The target is the thioredoxin-like protein Clot from Oryza sativa subsp. japonica.

Target sequence: MTVEKVDATVADFDAHFDKLFAAGDDAEGKVKLLLFLADRDASSNQTWCPDCNVAEPVIYDRVEAAAKGKEKDVVLLRAYVGDKPTWRDPAHPWRADPRFRLTGVPTLIRWENGAAAARLGDDEAHLADKVDAVVNAAN

Starting minibinder sequence: NETAAERIFRQMRLYAEEYDDDGYEALEARTRARIAGMSEQQAAELVFREFRAFEIKLDGFDN

Predicted structure:
């Protein structure tokens, strides 16, 4: 079982999203995850948002565990929202986007049947049991 | 290894340093006293709430 990780910016997100999360691919039994994050600071390799820095290692640990132990392929699309001024602009495209309506980073979304089936906001994305529930949910 | 609460404290300290905040050490001490005897999950939840309030105090924005 594998984890396919893809990184996107605002500029190329739709191309990646349409390719990876196309209607009809849900029948493949893959777990499809969106992770919205603050951009990384090149000097420290941490994001500019401390909440993202707290959550990332937890999220990756649980995703890897699910792929190895649960016999599920995972697609993880990491979407970088931009630098601090870009994200804090209320006109940021993913804040208004009806698919996501982001209010904070990090945001983890499980994508199923063409919609957000489960979501963890910046207040929960660091909690391993909550991440497990999103990643390992079965219908 | 590092508990969730300790990971959050580490990020709070880095953030305090970024903003030259001189009140962080007192906040950490009070928070550690409040979580004494809590489960790991309860401690992490309380520490995270303090972290969110601290971020807003320092930066003025909810990310």
């Amino acid at each position: 079982m594998t984890v396919e990780k893809v990184d996107a910016t605002v500029a190329d997100f739709d191309a990646h999203f349409d390719k990876l999360f196309a209607a009809g691919d849900d029948a493949e039994g893959k777990v499809k995850l969106l992770l919205f994050l603050a951009d990384r600071d090149a000097s420290s390799n941490q994001t500019w948002c401390p909440d993202c820095n707290v959550a990332e290692p937890v999220i990756y640990d649980r995703v890897e565990a699910a792929a190895k132990g649960k016999e599920k392929d995972v697609v993880l699309l990491r979407a970088y929202v931009g630098d601090k001024p870009t994200w804090r602009d209320p006109a940021h495209p993913w804040r208004a986007d009806p698919r996501f309506r982001l209010t904070g980073v990090p945001t983890l979304i499980r994508w199923e049947n063409g919609a957000a089936a489960a979501r963890l906001g910046d207040d929960e994305a660091h909690l391993a049991d909550k991440v497990d529930a999103v990643v390992n949910a079965a219908n | 290894n590092e508990t969730a609460a300790e990971r959050i404290f580490r990020q709070m300290r880095l953030y305090a340093e970024e903003y030259d905040d001189d009140g962080y050490e007192a906040l950490e001490a009070r928070t550690r006293a409040r979580i004494a005897g809590m489960s790991e999950q309860q401690a992490a939840e309380l520490v995270f709430r303090e972290f969110r309030a601290f971020e807003i105090k320092l930066d003025g924005f909810d990310n």

Every structure and binding outcome here comes from computation rather than experiment.

## Trial 1: Trading acid and amide

What does Gln42→Glu + Glu55→Gln do for the starting binder? Predicted binding is essentially unchanged, so the start remains the current lead. In binder helix 3, Glu55 sits near the like-charged target Asp51, whereas Gln55 hydrogen-bonds to it and touches target Pro50. However, binder Arg52 loses its salt bridge to that aspartate, which may offset the gain. Position 42 makes no lasting target contact.

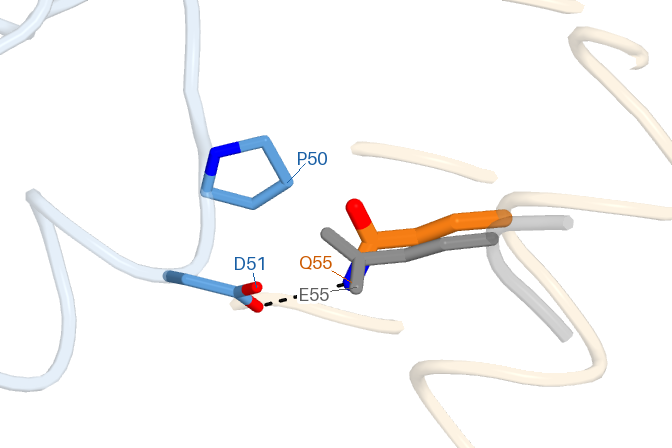
Glu55→Gln beside target Pro50 and Asp51, with the old side chain gray, the new one orange and target residues blue. Only one of the repeated predictions is pictured each time, with dashes for its possible hydrogen bonds; the text follows the consensus of the predictions, so the two can differ.

## Trial 2: Smaller side chains and a proline

How does Ile8→Thr + Phe51→Leu + Asp62→Pro fare? Predicted affinity rises sharply, and all three mutations are carried forward. Thr8 and Leu51 keep their predecessors' contacts with target Val54 and Pro50, respectively, and binder Phe48 also reaches that valine. In the binder's tail, Pro62 removes a negative charge near target Asp122. Less repulsion and a better fit are plausible reasons, but no mutation is tested alone.

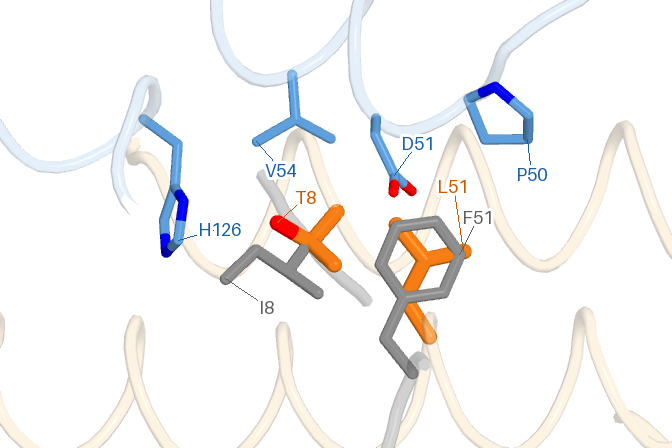
Phe51→Leu and Ile8→Thr with target Pro50, Asp51, Val54 and His126.

## Trial 3: Bulk and charge

What follows from Thr8→Trp + Glu55→Lys + Asp59→Glu? The design is predicted to bind far more weakly than the current lead. Trp8 spreads from target Val54 onto Asp51 and His126, while binder Phe48 loses target Asp51 and Val54, suggesting that the rings compete for space. Lys55 only grazes target Asp51 despite its complementary charge, and Glu59 keeps the salt bridges to target Lys84 and Arg88.

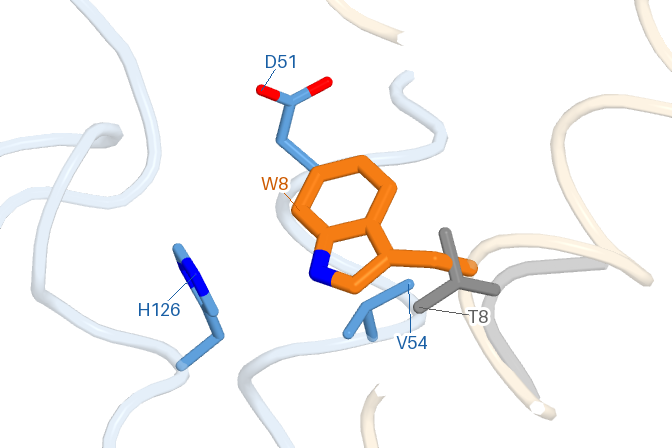
Thr8→Trp with target Asp51, Val54 and His126.

## Trial 4: Near both ends

What about Ala4→Thr + Phe61→Pro? The pair is predicted to be beneficial and joins the current lead. Ala4 has no stable partner, but Thr4 rests against target His126, and nearby binder Arg7 gains a hydrogen bond to the backbone of target Val54. Pro61 gives up most of the phenylalanine's contact with target Arg88. A better-seated helix 1 or a stiffer tail could be responsible.

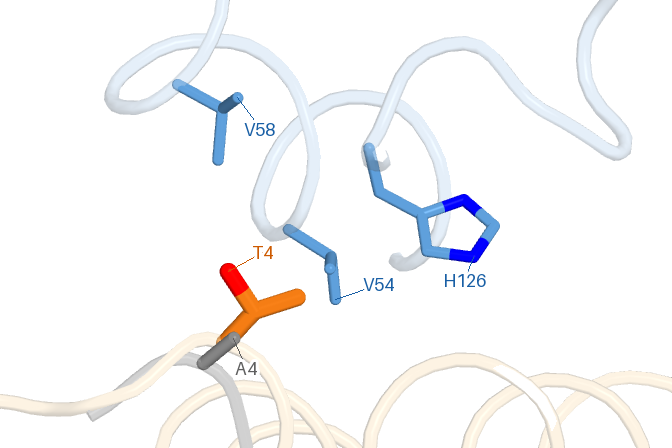
Ala4→Thr with target Val54, Val58 and His126.

## Trial 5: One base for another

Does Arg49→Lys matter? It is predicted to be neutral and is not kept. Neither side chain engages the target consistently, and the positive charge is preserved, so the interface probably has little to respond to.

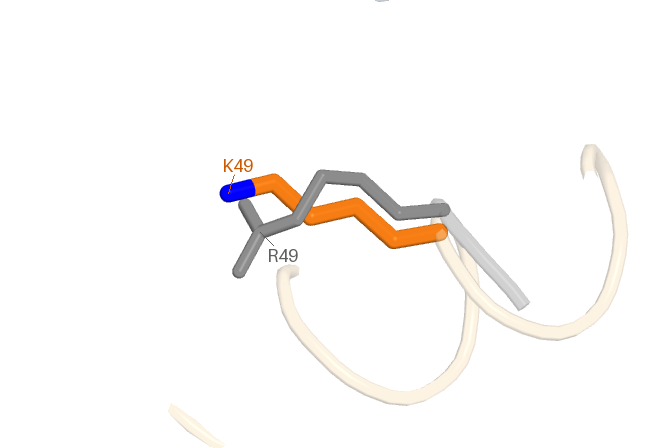
Arg49→Lys, with no target residue close enough to draw.

## Trial 6: Rings in place of acids

How does the binder respond to Glu55→His + Asp59→Tyr? Predicted binding is greatly reduced from that of the current lead. His55 removes the like charge near target Asp51 and touches target Pro50. Tyr59 lies against target Lys84, but the aspartate's salt bridges to target Lys84 and Arg88 disappear. An uncharged ring seems a poor match for this basic patch, although His55 may share the blame.

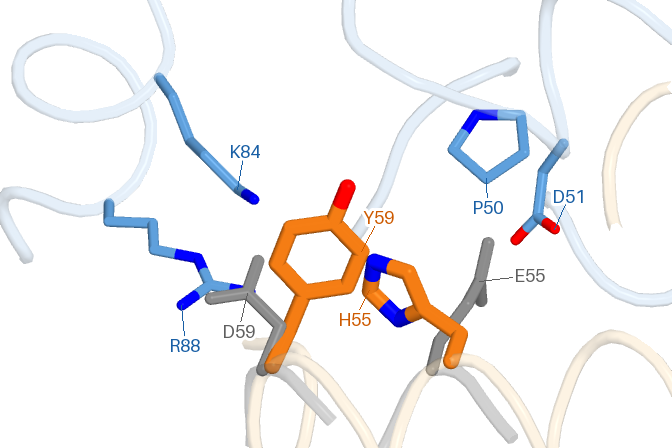
Asp59→Tyr and Glu55→His with target Pro50, Asp51, Lys84 and Arg88.

## Trial 7: An added hydroxyl

What does Ala44→Ser change? Predicted affinity holds level, and the current lead keeps alanine. Ala44 only brushes target His126 and Leu127, and serine brushes just the histidine. The hydroxyl finds no hydrogen-bond partner on the target, which may be why it adds nothing.

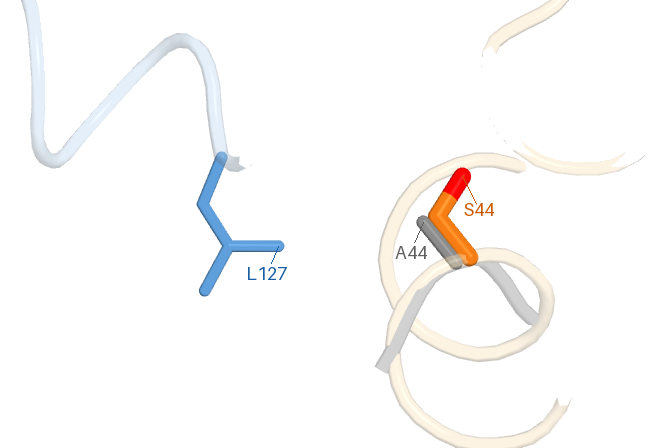
Ala44→Ser near target Leu127.

## Trial 8: Close chemical relatives

Where does Tyr15→Phe + Glu55→Gln + Asp59→Glu land? By the model, it is less likely to bind than the current lead. Phe15 still meets target Pro50, and Gln55 sheds its charge but scarcely reaches target Asp51. Glu59 retains the salt bridges yet loses the backbone hydrogen bond to target Arg88, and binder Phe48 loses target Asp123. The longer acid may disturb the spacing, though its effect is not isolated.

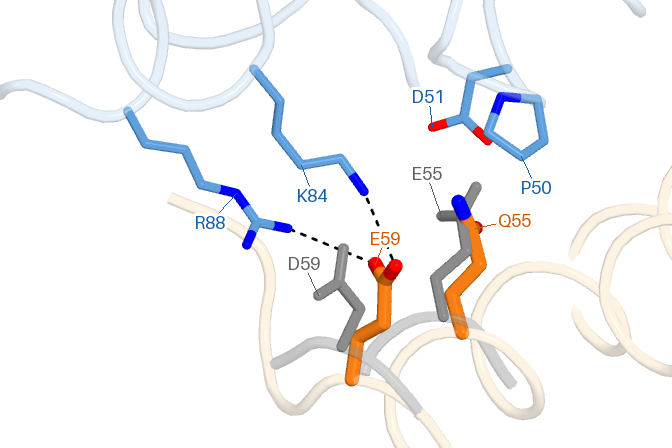
Asp59→Glu and Glu55→Gln with target Pro50, Asp51, Lys84 and Arg88.

## Trial 9: Around the target's Pro50

What happens with Tyr15→Leu + Glu55→His? Predicted affinity falls, so the current lead stands. Leu15 preserves the tyrosine's contact with target Pro50, and His55 settles against the same ring. The like-charge pairing with target Asp51 goes, but so does binder Arg52's salt bridge to that aspartate, a possible source of the loss.

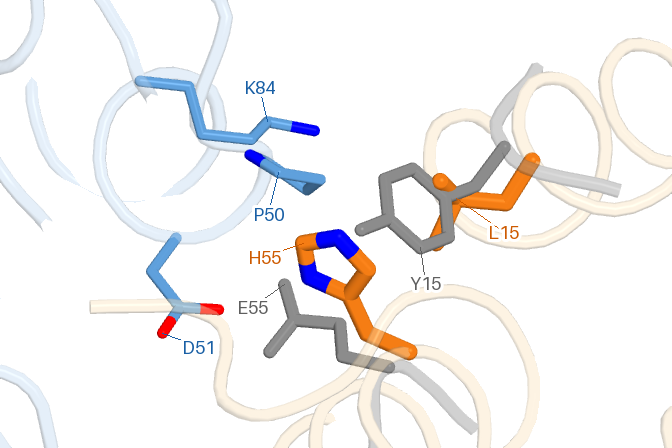
Tyr15→Leu and Glu55→His with target Pro50, Asp51 and Lys84.

## Trial 10: Position 15 alone

And Tyr15→Leu by itself? Predicted binding is slightly improved, making this the current lead. Leucine touches target Pro50 more lightly than tyrosine, while binder Gln11 gains contact with that proline and binder Arg10 hydrogen-bonds to target Gln46. The smaller side chain may let helix 1 settle. The comparison also points to His55 as the liability in trial 9.

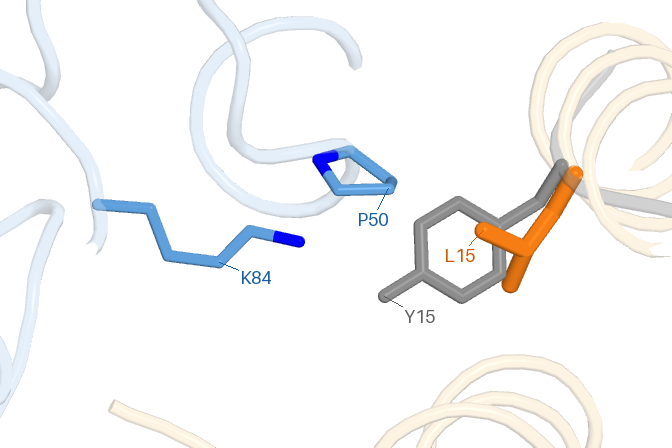
Tyr15→Leu with target Pro50 and Lys84.

## Trial 11: Polar rings

What comes of Thr8→Tyr + Gln41→Asn + Phe48→His? The combination is predicted to be strongly deleterious and is set aside. Phe48 spans target Asp51, Asp123 and His126, whereas His48 holds only Asp51, with a hydrogen bond. Tyr8 bonds to target His126, and Asn41 stays peripheral. The binder shifts, and its Arg7 and Arg10 lose their hydrogen bonds to the target, so the new polar contacts apparently cannot repay a disturbed fit.

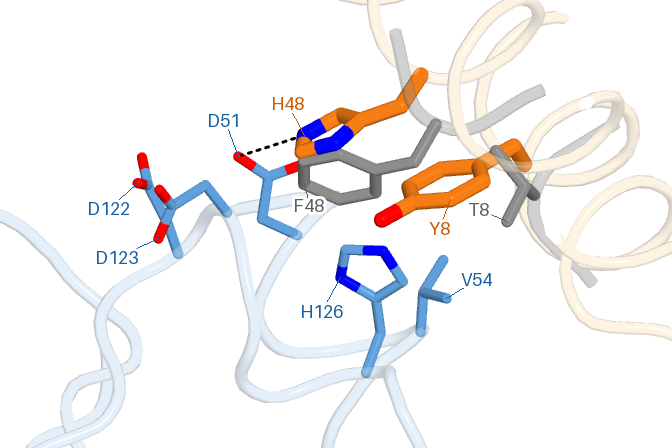
Phe48→His and Thr8→Tyr with target Asp51, Val54, Asp122, Asp123 and His126.

## Trial 12: Facing the acidic patch

How does Phe48→Ser + Arg52→Tyr compare with the current lead? It is predicted to bind more weakly. Ser48 hydrogen-bonds to target His126 but lacks the ring's reach to target Asp51 and Asp123. Tyr52 forfeits the salt bridges to target Asp51 and Asp122, merely skimming the latter. Lost surface coverage and lost charge pairing could both contribute.

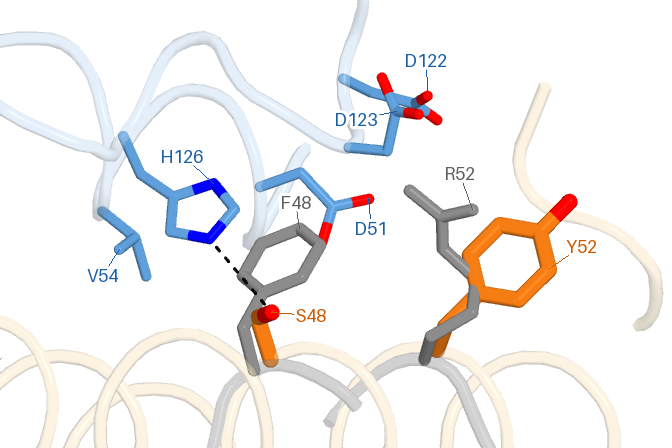
Phe48→Ser and Arg52→Tyr with target Asp51, Val54, Asp122, Asp123 and His126.

## Trial 13: Amides to acids

What is the effect of Gln11→Glu + Gln41→Glu? Predicted binding is about the same, and neither mutation is adopted. Glu11 keeps the contacts with target Pro50, Asn53 and Val54 but loses the hydrogen bond to target Gln46. Position 41, previously marginal, now meets target Leu127 and bonds to the backbone of target Ala128, while placing a like charge near target Asp129. Gains and costs may cancel.

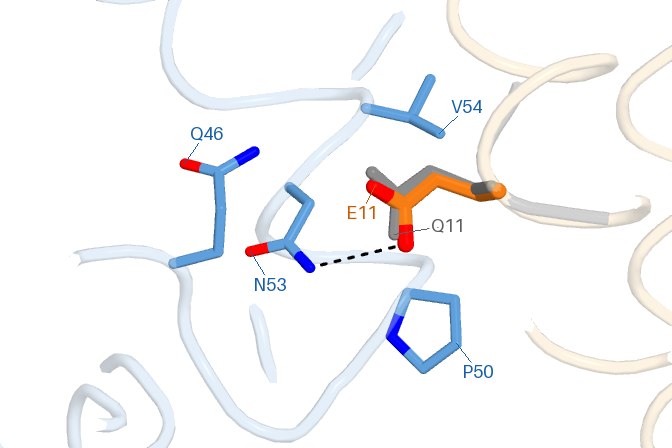
Gln11→Glu with target Gln46, Pro50, Asn53 and Val54.

## Trial 14: Along helix 3

Does Gln42→Glu + Arg52→Lys + Phe54→Leu move the prediction? Modelled affinity stays close to that of the current lead, which is retained. Lys52 reproduces arginine's salt bridges to target Asp51 and Asp122, while positions 42 and 54 have no persistent target partner before or after. Positive charge seems to matter more at 52 than the group that carries it.

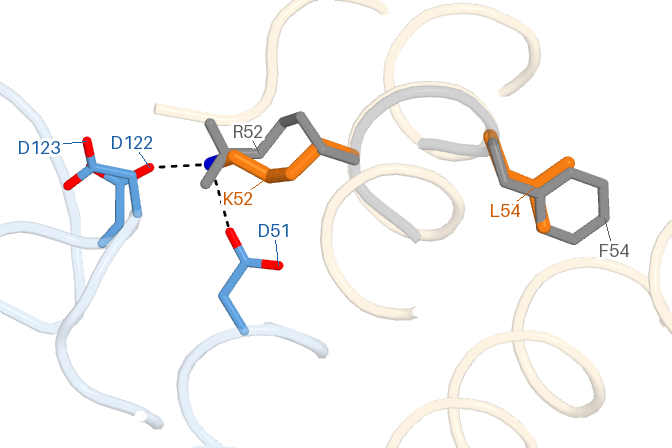
Arg52→Lys and Phe54→Leu with target Asp51, Asp122 and Asp123.

## Trial 15: Along helix 1

What would you expect from Arg7→Met + Gln11→His + Tyr19→Asp? The model finds it far less likely to bind. In the current lead, Arg7 lies across target Val54 and Pro57, Gln11 hydrogen-bonds to target Gln46 and Asn53, and Tyr19 just reaches target Lys84. The variant cannot be placed reliably on the target, so its contacts are unknown, and a loss of helix 1 anchoring is only an inference.

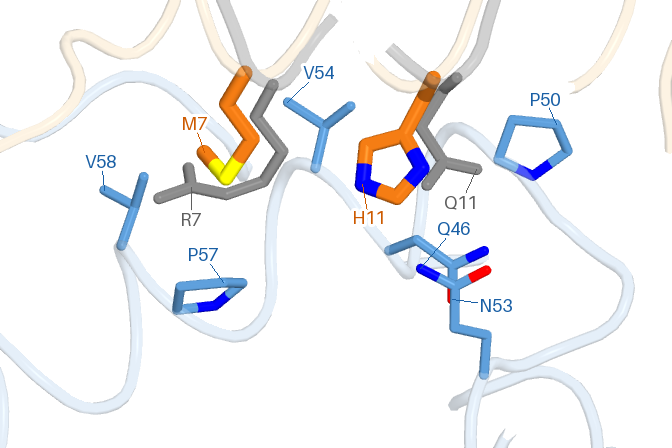
Gln11→His and Arg7→Met with target Gln46, Pro50, Asn53, Val54, Pro57 and Val58.

## Trial 16: Moving a negative charge

How does Thr3→Ser + Ala53→Glu + Glu55→Gln turn out? Predicted binding is reduced, leaving the current lead in place. Positions 3 and 53 form no regular target contact in either version, and Gln55 exchanges the like charge near target Asp51 for contact with target Pro50. The contacts do not explain this result.

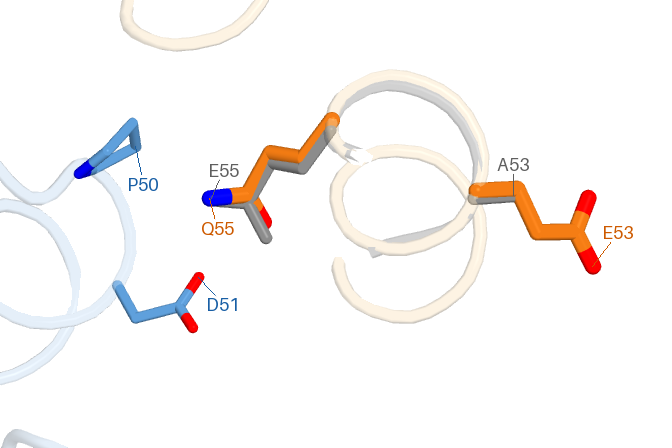
Glu55→Gln and Ala53→Glu with target Pro50 and Asp51.

## Trial 17: Longer side chains at the rim

What does Asn1→Gln + Thr4→Leu + Gln41→Arg bring? The set is predicted to be neutral and is not carried forward. Arg41 turns a glancing contact with target Asp129 into a salt bridge, and position 1 remains unengaged. Leu4 keeps target His126 but loses target Val58, while binder Thr8 and Glu45 lose target Val54 and Leu127, respectively. These losses may balance the new bridge.

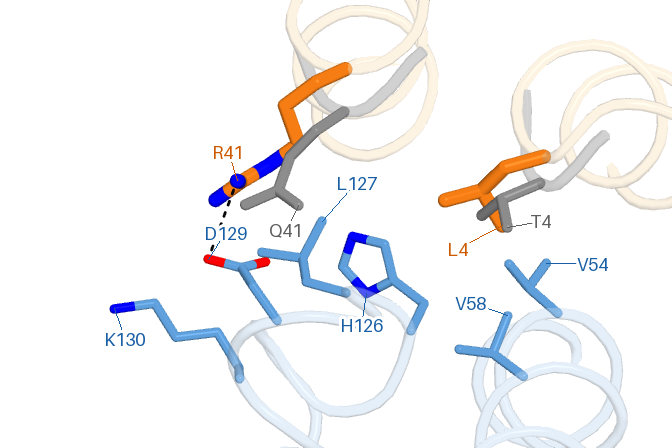
Thr4→Leu and Gln41→Arg with target Val54, Val58, His126, Leu127 and Asp129.

## Trial 18: The loops and position 48

What happens under Asp21→Tyr + Phe48→Ile + Pro61→Gln? Predicted affinity falls far below that of the current lead. The binder docks differently, and Ile48 holds none of the phenylalanine's target contacts. Position 21, formerly unengaged, meets target Pro50 and Asp51, while Gln61 leaves the edge of target Arg88 to hydrogen-bond with target Asn53 and the backbone of target Trp48. Losing the ring at 48 may permit this rearrangement, but the loop mutations could also drive it.

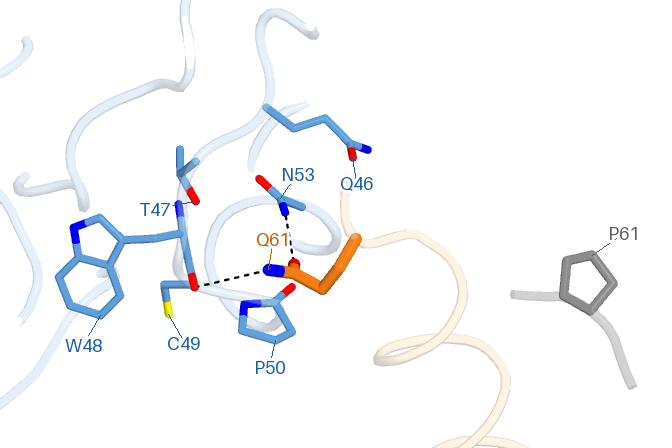
Pro61→Gln, with the old binder laid onto the new pose, near target Gln46, Trp48, Pro50 and Asn53.

## Trial 19: A ring at position 41

Does Gln41→Tyr make a difference? Predicted binding is effectively unchanged, and the current lead keeps glutamine. Tyrosine makes fuller contact with target Leu127 and Asp129 and hydrogen-bonds to the aspartate. As with glutamate and arginine here, extra contacts seem to earn little, perhaps because water competes for this edge of the site.

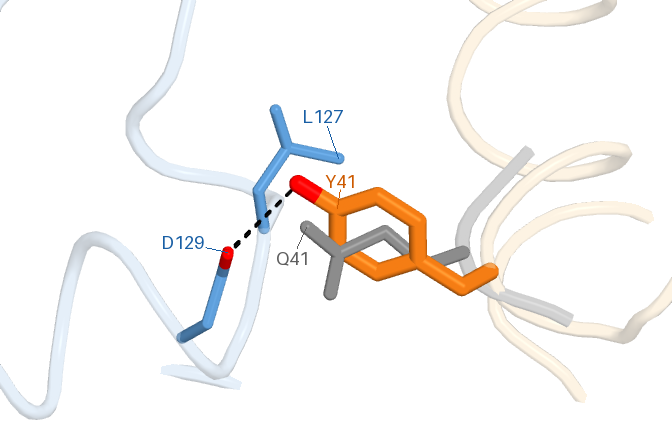
Gln41→Tyr with target Leu127 and Asp129.

## What the target wants from a binder

The best design overall is that of trial 10, carrying Ala4→Thr + Ile8→Thr + Tyr15→Leu + Phe51→Leu + Phe61→Pro + Asp62→Pro. It is predicted to bind far more tightly than the start, and its interface is modelled with confidence.

Final sequence: NETTAERTFRQMRLLAEEYDDDGYEALEARTRARIAGMSEQQAAELVFRELRAFEIKLDGPPN

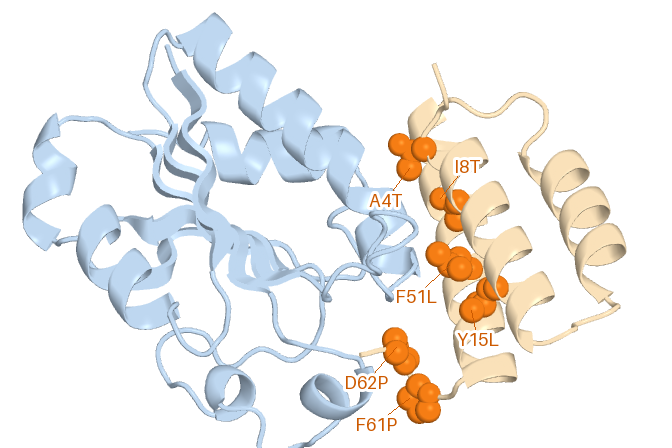
The final complex, with the target pale blue, the binder pale orange and side chains that differ from the start as orange spheres.

On binder helix 1, the predictions favor modest side chains at 4 and 8, against target His126 and Val54, and slightly prefer leucine to tyrosine at 15. Binder Arg7 and Gln11 combine packing with hydrogen bonds around target Asn53 and Val54, and glutamate appears tolerated at 11.

On binder helix 3, they favor Phe48 across target Asp51, Asp123 and His126, and Leu51 against target Pro50. The preferred charges are arginine or lysine at 52, facing target Asp51 and Asp122, and aspartate at 59, facing target Lys84 and Arg88. The favored tail has prolines at 61 and 62, with no acid at 62 beside target Asp122.

The predictions argue against large rings at binder position 8 and against replacing Phe48 or Asp59, though this evidence comes from combined mutations. They also favor leaving binder Glu55 alone, since no variant that replaces it improves predicted binding, despite the nearby target Asp51. Extra contacts at the rim, as at position 41, appear to be worth less than preserving the central packing and salt bridges.